Designing a minibinder against a HIT domain-containing protein

The target is a HIT domain-containing protein from Candidatus Marsarchaeota group 2.

Target sequence: MKNLWAPWRMVYVESWSESPNGCFLCDAAGNPSREKLVLERNPHALAILNLYPYNPGHLLVAPVRHVDDFSLLGEEESVGLYRTLLKWIGQVKSRLKPDGLNVGVNIGVAGGAGLPQHLHIHVVPRWRGDTDFMPIVASTKVMPELLESTYQKLTQDS

Starting binder sequence: SDDFEELLLYIFILLKENIEMLILSEFNGKAYIFQEYDGKEYIAEVKNVEDVKKAVEEFKKEAGI

Computed backbone of the complex, before any changes:
Amino acid sequence: MKNLWAPWRMVYVESWSESPNGCFLCDAAGNPSREKLVLERNPHALAILNLYPYNPGHLLVAPVRHVDDFSLLGEEESVGLYRTLLKWIGQVKSRLKPDGLNVGVNIGVAGGAGLPQHLHIHVVPRWRGDTDFMPIVASTKVMPELLESTYQKLTQDS
Amino acid sequence: SDDFEELLLYIFILLKENIEMLILSEFNGKAYIFQEYDGKEYIAEVKNVEDVKKAVEEFKKEAGI
């Protein structure tokens, strides 16, 4: 195991340096678009396909509000976040049909969070023959064509 | 499916209680939680919420938190 967290943490930091508040999640929540890979933006939560995934279909679910701690969320925010999480776990399962899932957080820089100031939940699909239980292989970039195809699968009505 | 959603709900509750790192993994019909603190990793197979509670308590004890 490993240094699995380090490569994808570096990628996230570099990506967000030009965004509002230095945070690409704030940018995506404020100005959602398909080009930013936003799957859903509702009053409390954002679901977004990870631009730098280590497995196909890796997505993030985050509160709209820029906070770094789940305990700071109000009840309506917490319910909205959880419902959005469940919805997109369901979409991943039904549309991508992975062999397994990793769902979790890394809080703080020491915990491997890519955006330590804006909390988010990772949903990482797993397939037989990928490398580990843990999210790894952050050095493997997903081609834009795969990201676009994945986005279509997750959002199409059929 | 019932087992996974029940575990997920409990994990979400733990996140609200400010647990610093927690990953729920489901693969090949088995579920695991991964926890990490100060470079120490803890992995436990969990079949129900009671298993998660025990694993979190043991992790806190081993991590000194």

Every structure and binding outcome described here is predicted by computation, not measured.

What happens with the binder replacements F12Y and L22E? F12, in the first helix, rests against target S78, L81, Y82 and I121, while L22, in the first strand, pairs its backbone with target V105.

Result: The variant is a far poorer predicted binder, with no reliable placement on the target. A hydroxyl in a largely nonpolar pocket or a charge beside V105 could be responsible. The starting design remains the parent sequence.

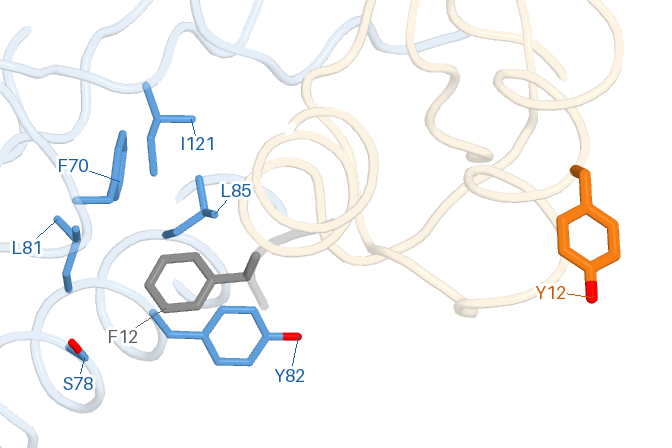
F12Y overlaid on the parent pose near target L81, Y82 and I121, with the old side chain gray, the new one orange and target residues blue. Dashes in these pictures mark polar contacts in a single prediction; the text counts only contacts that most of the models share.

How do N18A and F27W fare? Loop residue N18 grazes target D69, and strand residue F27 lies against target D99, R126, W127 and R128.

Result: The pair is expected to help, and this variant becomes the parent sequence. A18 only brushes target I107, while W27 keeps the old contacts and adds target G100. The larger ring may cover this patch better, though neither replacement is tested alone.

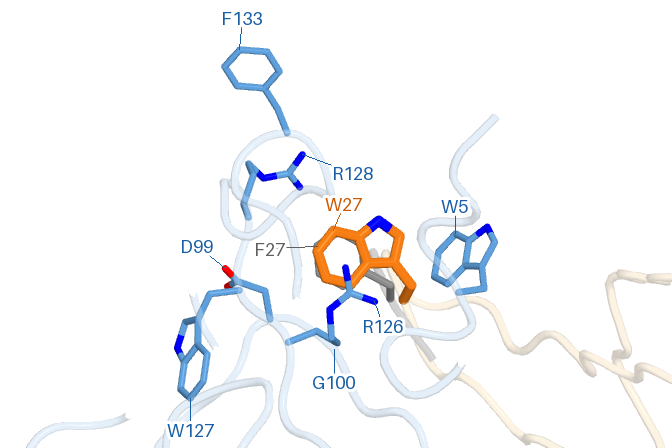
F27W beside target D99, G100, R126, W127 and R128.

What does F12L do? It puts a smaller, aliphatic side chain where the binder's ring meets target S78, L81, Y82 and I121.

Result: This is a poorer predicted binder. L12 touches target Y82 and L85 but loses S78, L81 and I121. Leucine probably fills too little of the pocket, so being hydrophobic seems insufficient.

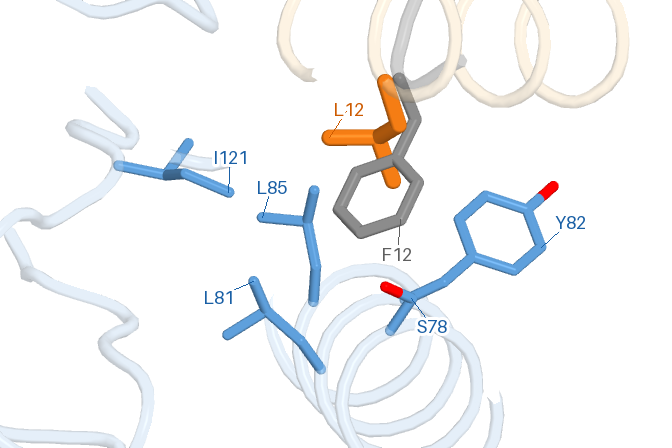
F12L among target S78, L81, Y82, L85 and I121.

What about L24Q with N28F? Strand residue L24 pairs its backbone with target V103, and loop residue N28 hydrogen-bonds to target R128.

Result: Predicted binding is far poorer, and no convincing complex forms. The strand gains a polar side chain while the loop loses one, and either might do the damage.

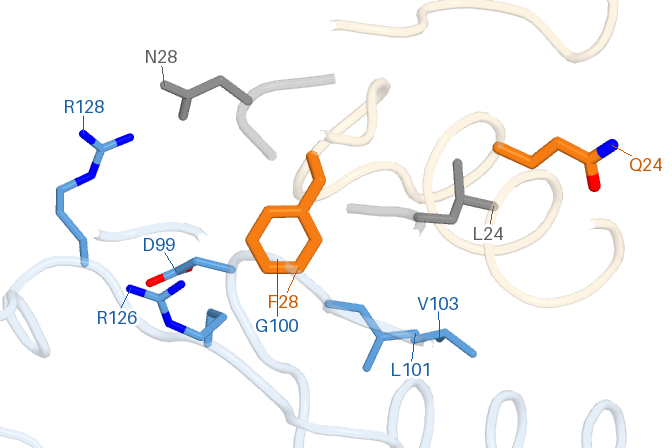
L24Q and N28F overlaid on the parent pose near target V103 and R128.

How does the binder respond to S25P and E41D? S25, in the first strand, hydrogen-bonds to target N102. E41, in the third, has no consistent target contact.

Result: These replacements are expected to hurt greatly, leaving the binding position uncertain. Proline is the likelier cause, since it lacks both serine's hydroxyl and a backbone NH and tends to disrupt strands.

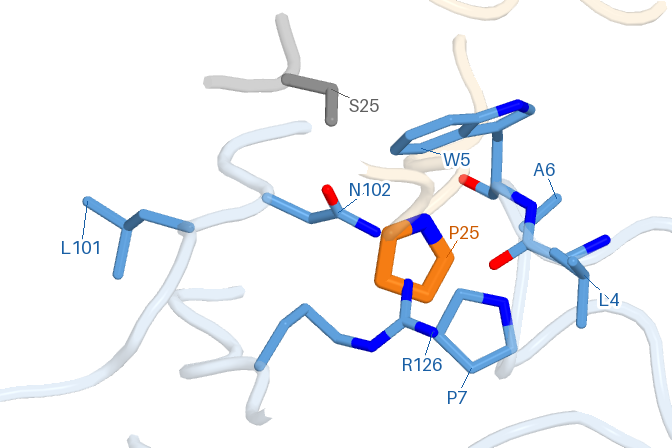
S25P overlaid on the parent pose near target L101 and N102.

What follows from F12H and E20P? F12 occupies the pocket by target L81, Y82 and I121, and loop residue E20 makes a backbone hydrogen bond with target I107.

Result: The variant is a poorer predicted binder. P20 keeps the backbone bond. H12 touches target L81 and Y82 and hydrogen-bonds to the S78 backbone, but loses I121. The new bond may not repay the lost nonpolar contact, although proline could also contribute.

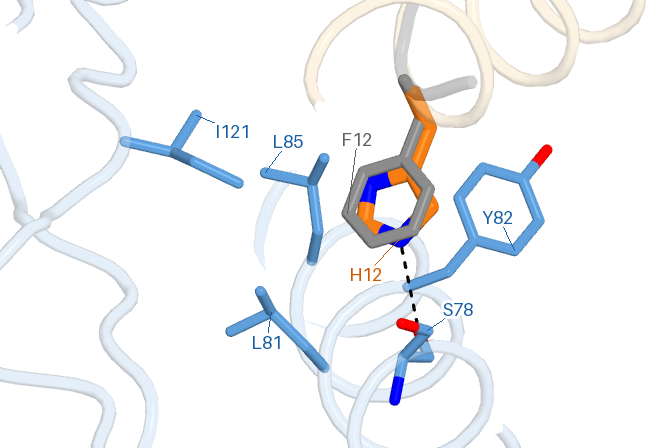
F12H among target S78, L81, Y82 and I121.

What if F12M accompanies a return to phenylalanine, W27F? F12 contacts target S78, L81, Y82 and I121, while W27 spans target D99, G100 and R126 through R128.

Result: The combination is expected to hurt. M12 loses target S78, and F27 loses target R128. A flexible chain at 12 or a smaller ring at 27 may fit less snugly.

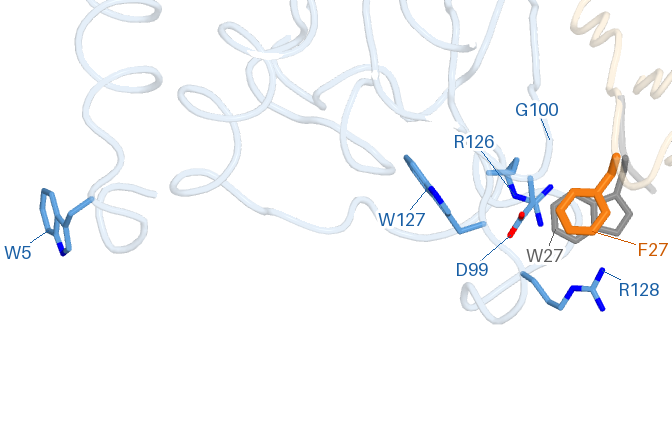
W27F beside target D99, G100, R126, W127 and R128.

What does L24Q do alone? The binder's L24 pairs with target V103 through its backbone.

Result: It gives a far poorer predicted binder with no dependable pose, enough to account for the earlier outcome with N28F. Glutamine can make the same backbone bonds, so leucine's nonpolar side chain probably supports the strand or the binder's fold.

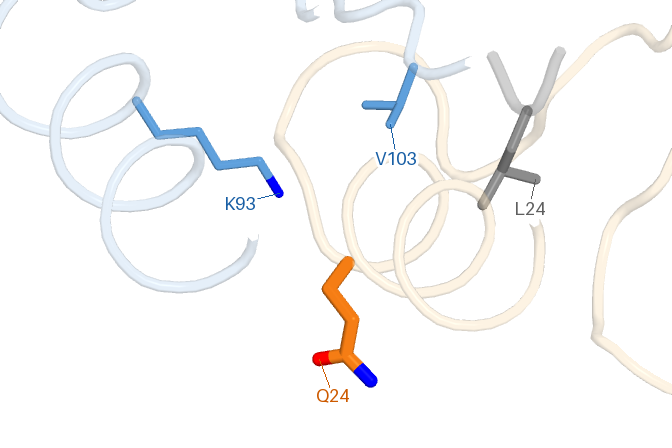
L24Q overlaid on the parent pose near target K93 and V103.

What is the effect of I19R? This binder loop position makes only glancing contact with target I107 and G108.

Result: The variant is a better predicted binder and becomes the parent sequence. The backbone of R19 hydrogen-bonds to target N106, which does not itself explain a preference for arginine. Attraction to the nearby acidic target residues D68 and D69 may contribute.

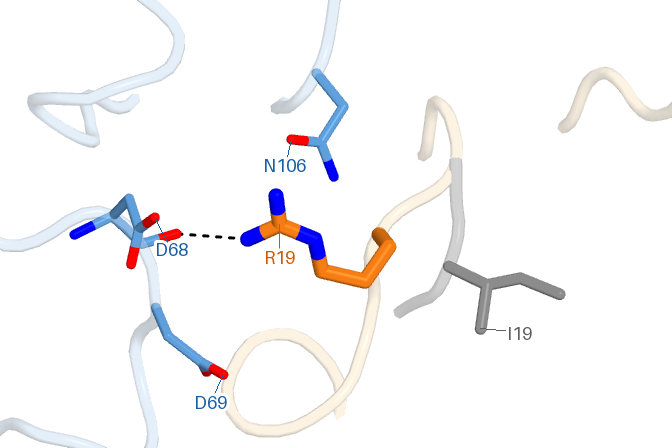
I19R near target D68, D69 and N106.

How do F12A and L22I perform? F12 sits against target S78, L81, Y82 and I121, and L22 pairs with target V105.

Result: Together they are expected to hurt. I22 preserves the pairing, but A12 touches only target Y82, the binder shifts, and its L8 loses target Y82 and I89. An underfilled pocket is the likely reason, as with F12L.

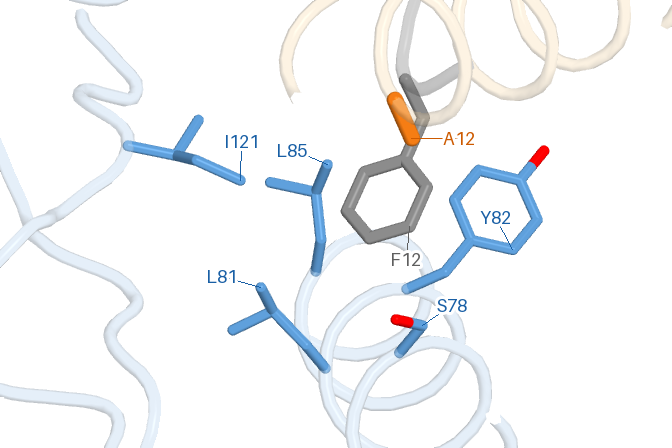
F12A among target S78, L81, Y82 and I121.

What comes of R19I with M21W? In the binder's loop, R19 bonds through its backbone to target N106, and M21 skims target V105 through G108.

Result: This is a much poorer predicted binder. W21 settles against target V105 and N106, but I19 makes no lasting contact and binder K16 loses its packing with target F70. Undoing the helpful I19R probably costs something, and tryptophan's share is unclear.

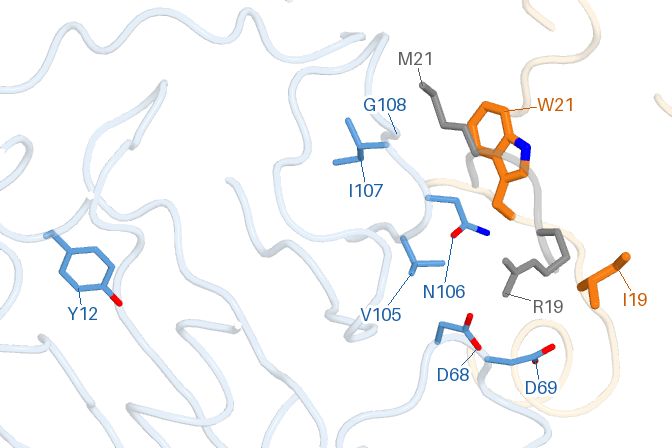
M21W and R19I near target D68, D69, V105 and N106.

What about F34L and I43L? These residues, in the binder's second and third strands, both rest on target W8.

Result: The replacements are expected to hurt. Neither leucine holds a steady target contact, suggesting that side-chain shape matters here as well as hydrophobicity.

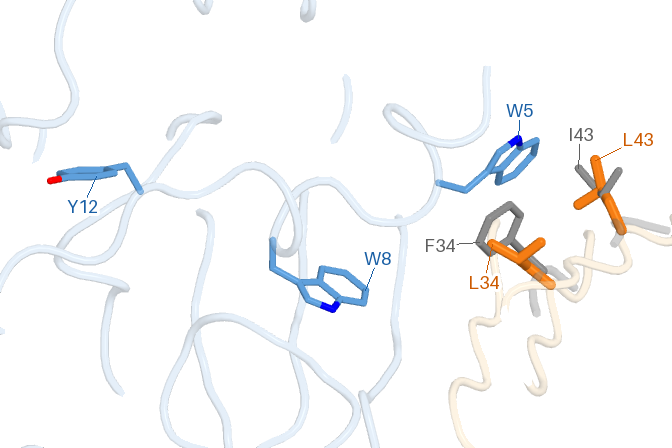
F34L and I43L near target W5, W8 and Y12.

How do L22F and E26D fare? In the first strand, L22 pairs with target V105, while E26 pairs with target L101 and forms a salt bridge with target K93.

Result: Predicted binding is poorer. Both backbone pairings survive and F22 adds side-chain contact with V105, but the K93 bridge disappears. The shorter aspartate probably cannot reach.

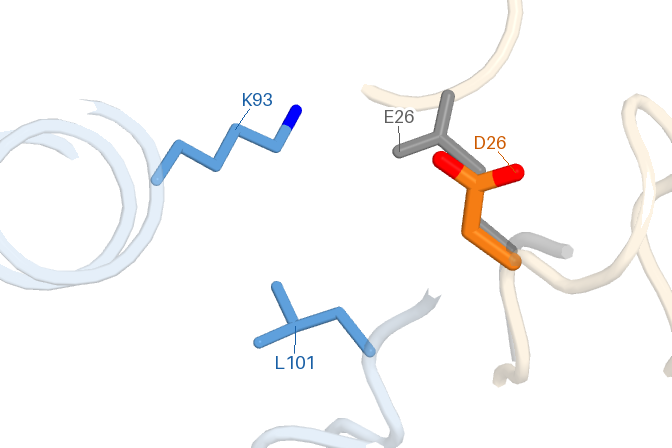
E26D beside target K93 and L101.

What does E5N do? E5, in the first helix, touches target L86 and hydrogen-bonds through its backbone to target Y82.

Result: Predicted binding is essentially unchanged, and the parent sequence stays. N5 only grazes those residues, so the original contacts appear to matter little.

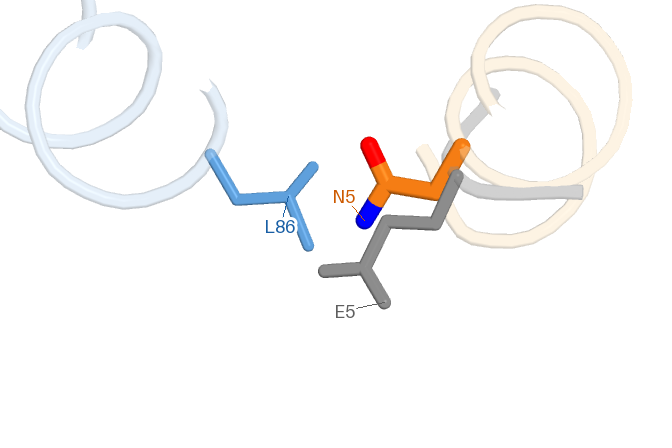
E5N beside target L86.

What happens with M21E and E26D? Binder M21 lightly touches target V105 through G108, and E26 bridges to target K93.

Result: The variant is a poorer predicted binder. E21 lies against target N106, and D26 again loses the salt bridge. That repeated loss points toward E26D, without clearing M21E.

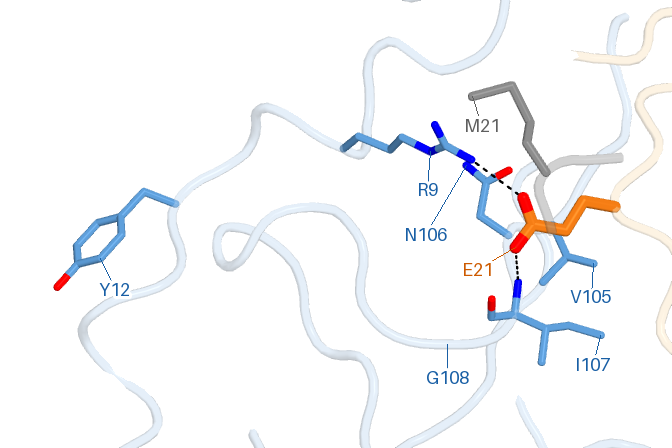
M21E near target V105, N106, I107 and G108.

What is the effect of S25N with I43L? Both strand residues contact target W8, and S25 also hydrogen-bonds to target N102.

Result: The pair is expected to hurt substantially. N25 keeps the N102 bond and packs against that residue, but both positions lose W8. This loss may outweigh a new salt bridge between binder R19 and target D69.

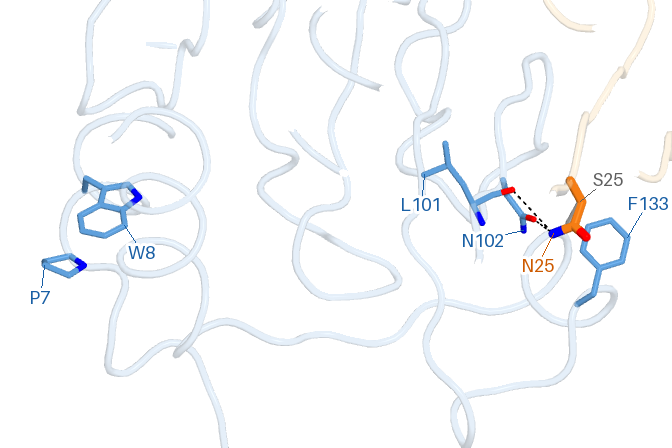
S25N near target W8, N102 and F133.

How does L22F fare with N28D? Binder L22 pairs with target V105, and N28 hydrogen-bonds to target R128.

Result: This variant is a better predicted binder and becomes the parent sequence. F22 adds packing against V105, and D28 forms a salt bridge with R128. Added nonpolar contact and complementary charge could both help, but their shares cannot be separated.

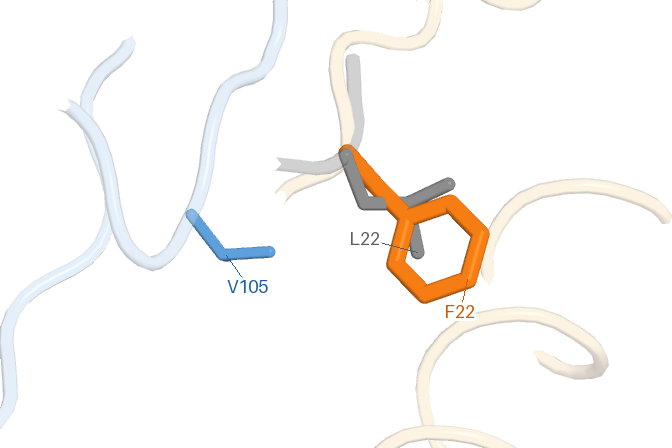
L22F beside target V105.

That variant is the best overall. It carries N18A, I19R, L22F, F27W and N28D, and is a far better predicted binder than the starting design, with a confidently modelled interface.

Final binder sequence: SDDFEELLLYIFILLKEAREMFILSEWDGKAYIFQEYDGKEYIAEVKNVEDVKKAVEEFKKEAGI

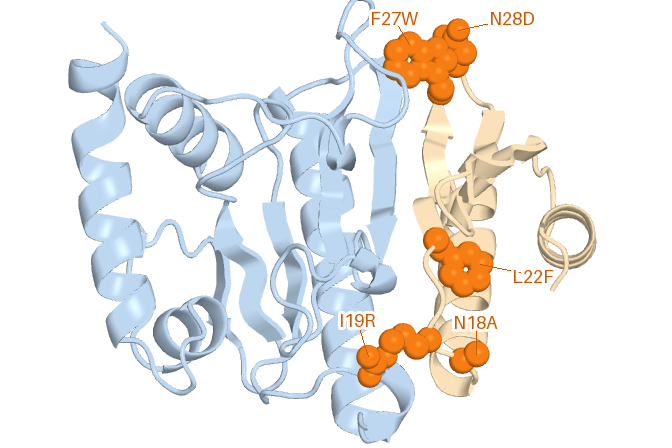
The final complex, with the target pale blue, the binder pale orange and side chains that differ from the start shown as orange spheres.

The predictions favor a binder whose helix covers the target's nonpolar surface while its strand pairs with target L101, V103 and V105. In the helix, L8 and L15 supply nonpolar contacts, and position 12 prefers phenylalanine against target L81, Y82 and I121. Every variant replacing that ring does worse, whereas position 5 tolerates asparagine.

Along the strand, the models favor a hydrophobic residue at 22, leucine at 24, a small serine at 25 by target N102, and a broad aromatic ring at 27 against target R126 through R128. Binder F34 and I43 are best retained. Around these, the favored charges complement the target: R19 bridges to D68 and D69 in the final model, E26 to K93, and D28 to R128.

The clearest replacements to avoid are F12L and L24Q, each expected to hurt on its own. Variants with proline at 25, aspartate at 26 or leucine at 43 are also disfavored, though that evidence comes only from paired replacements.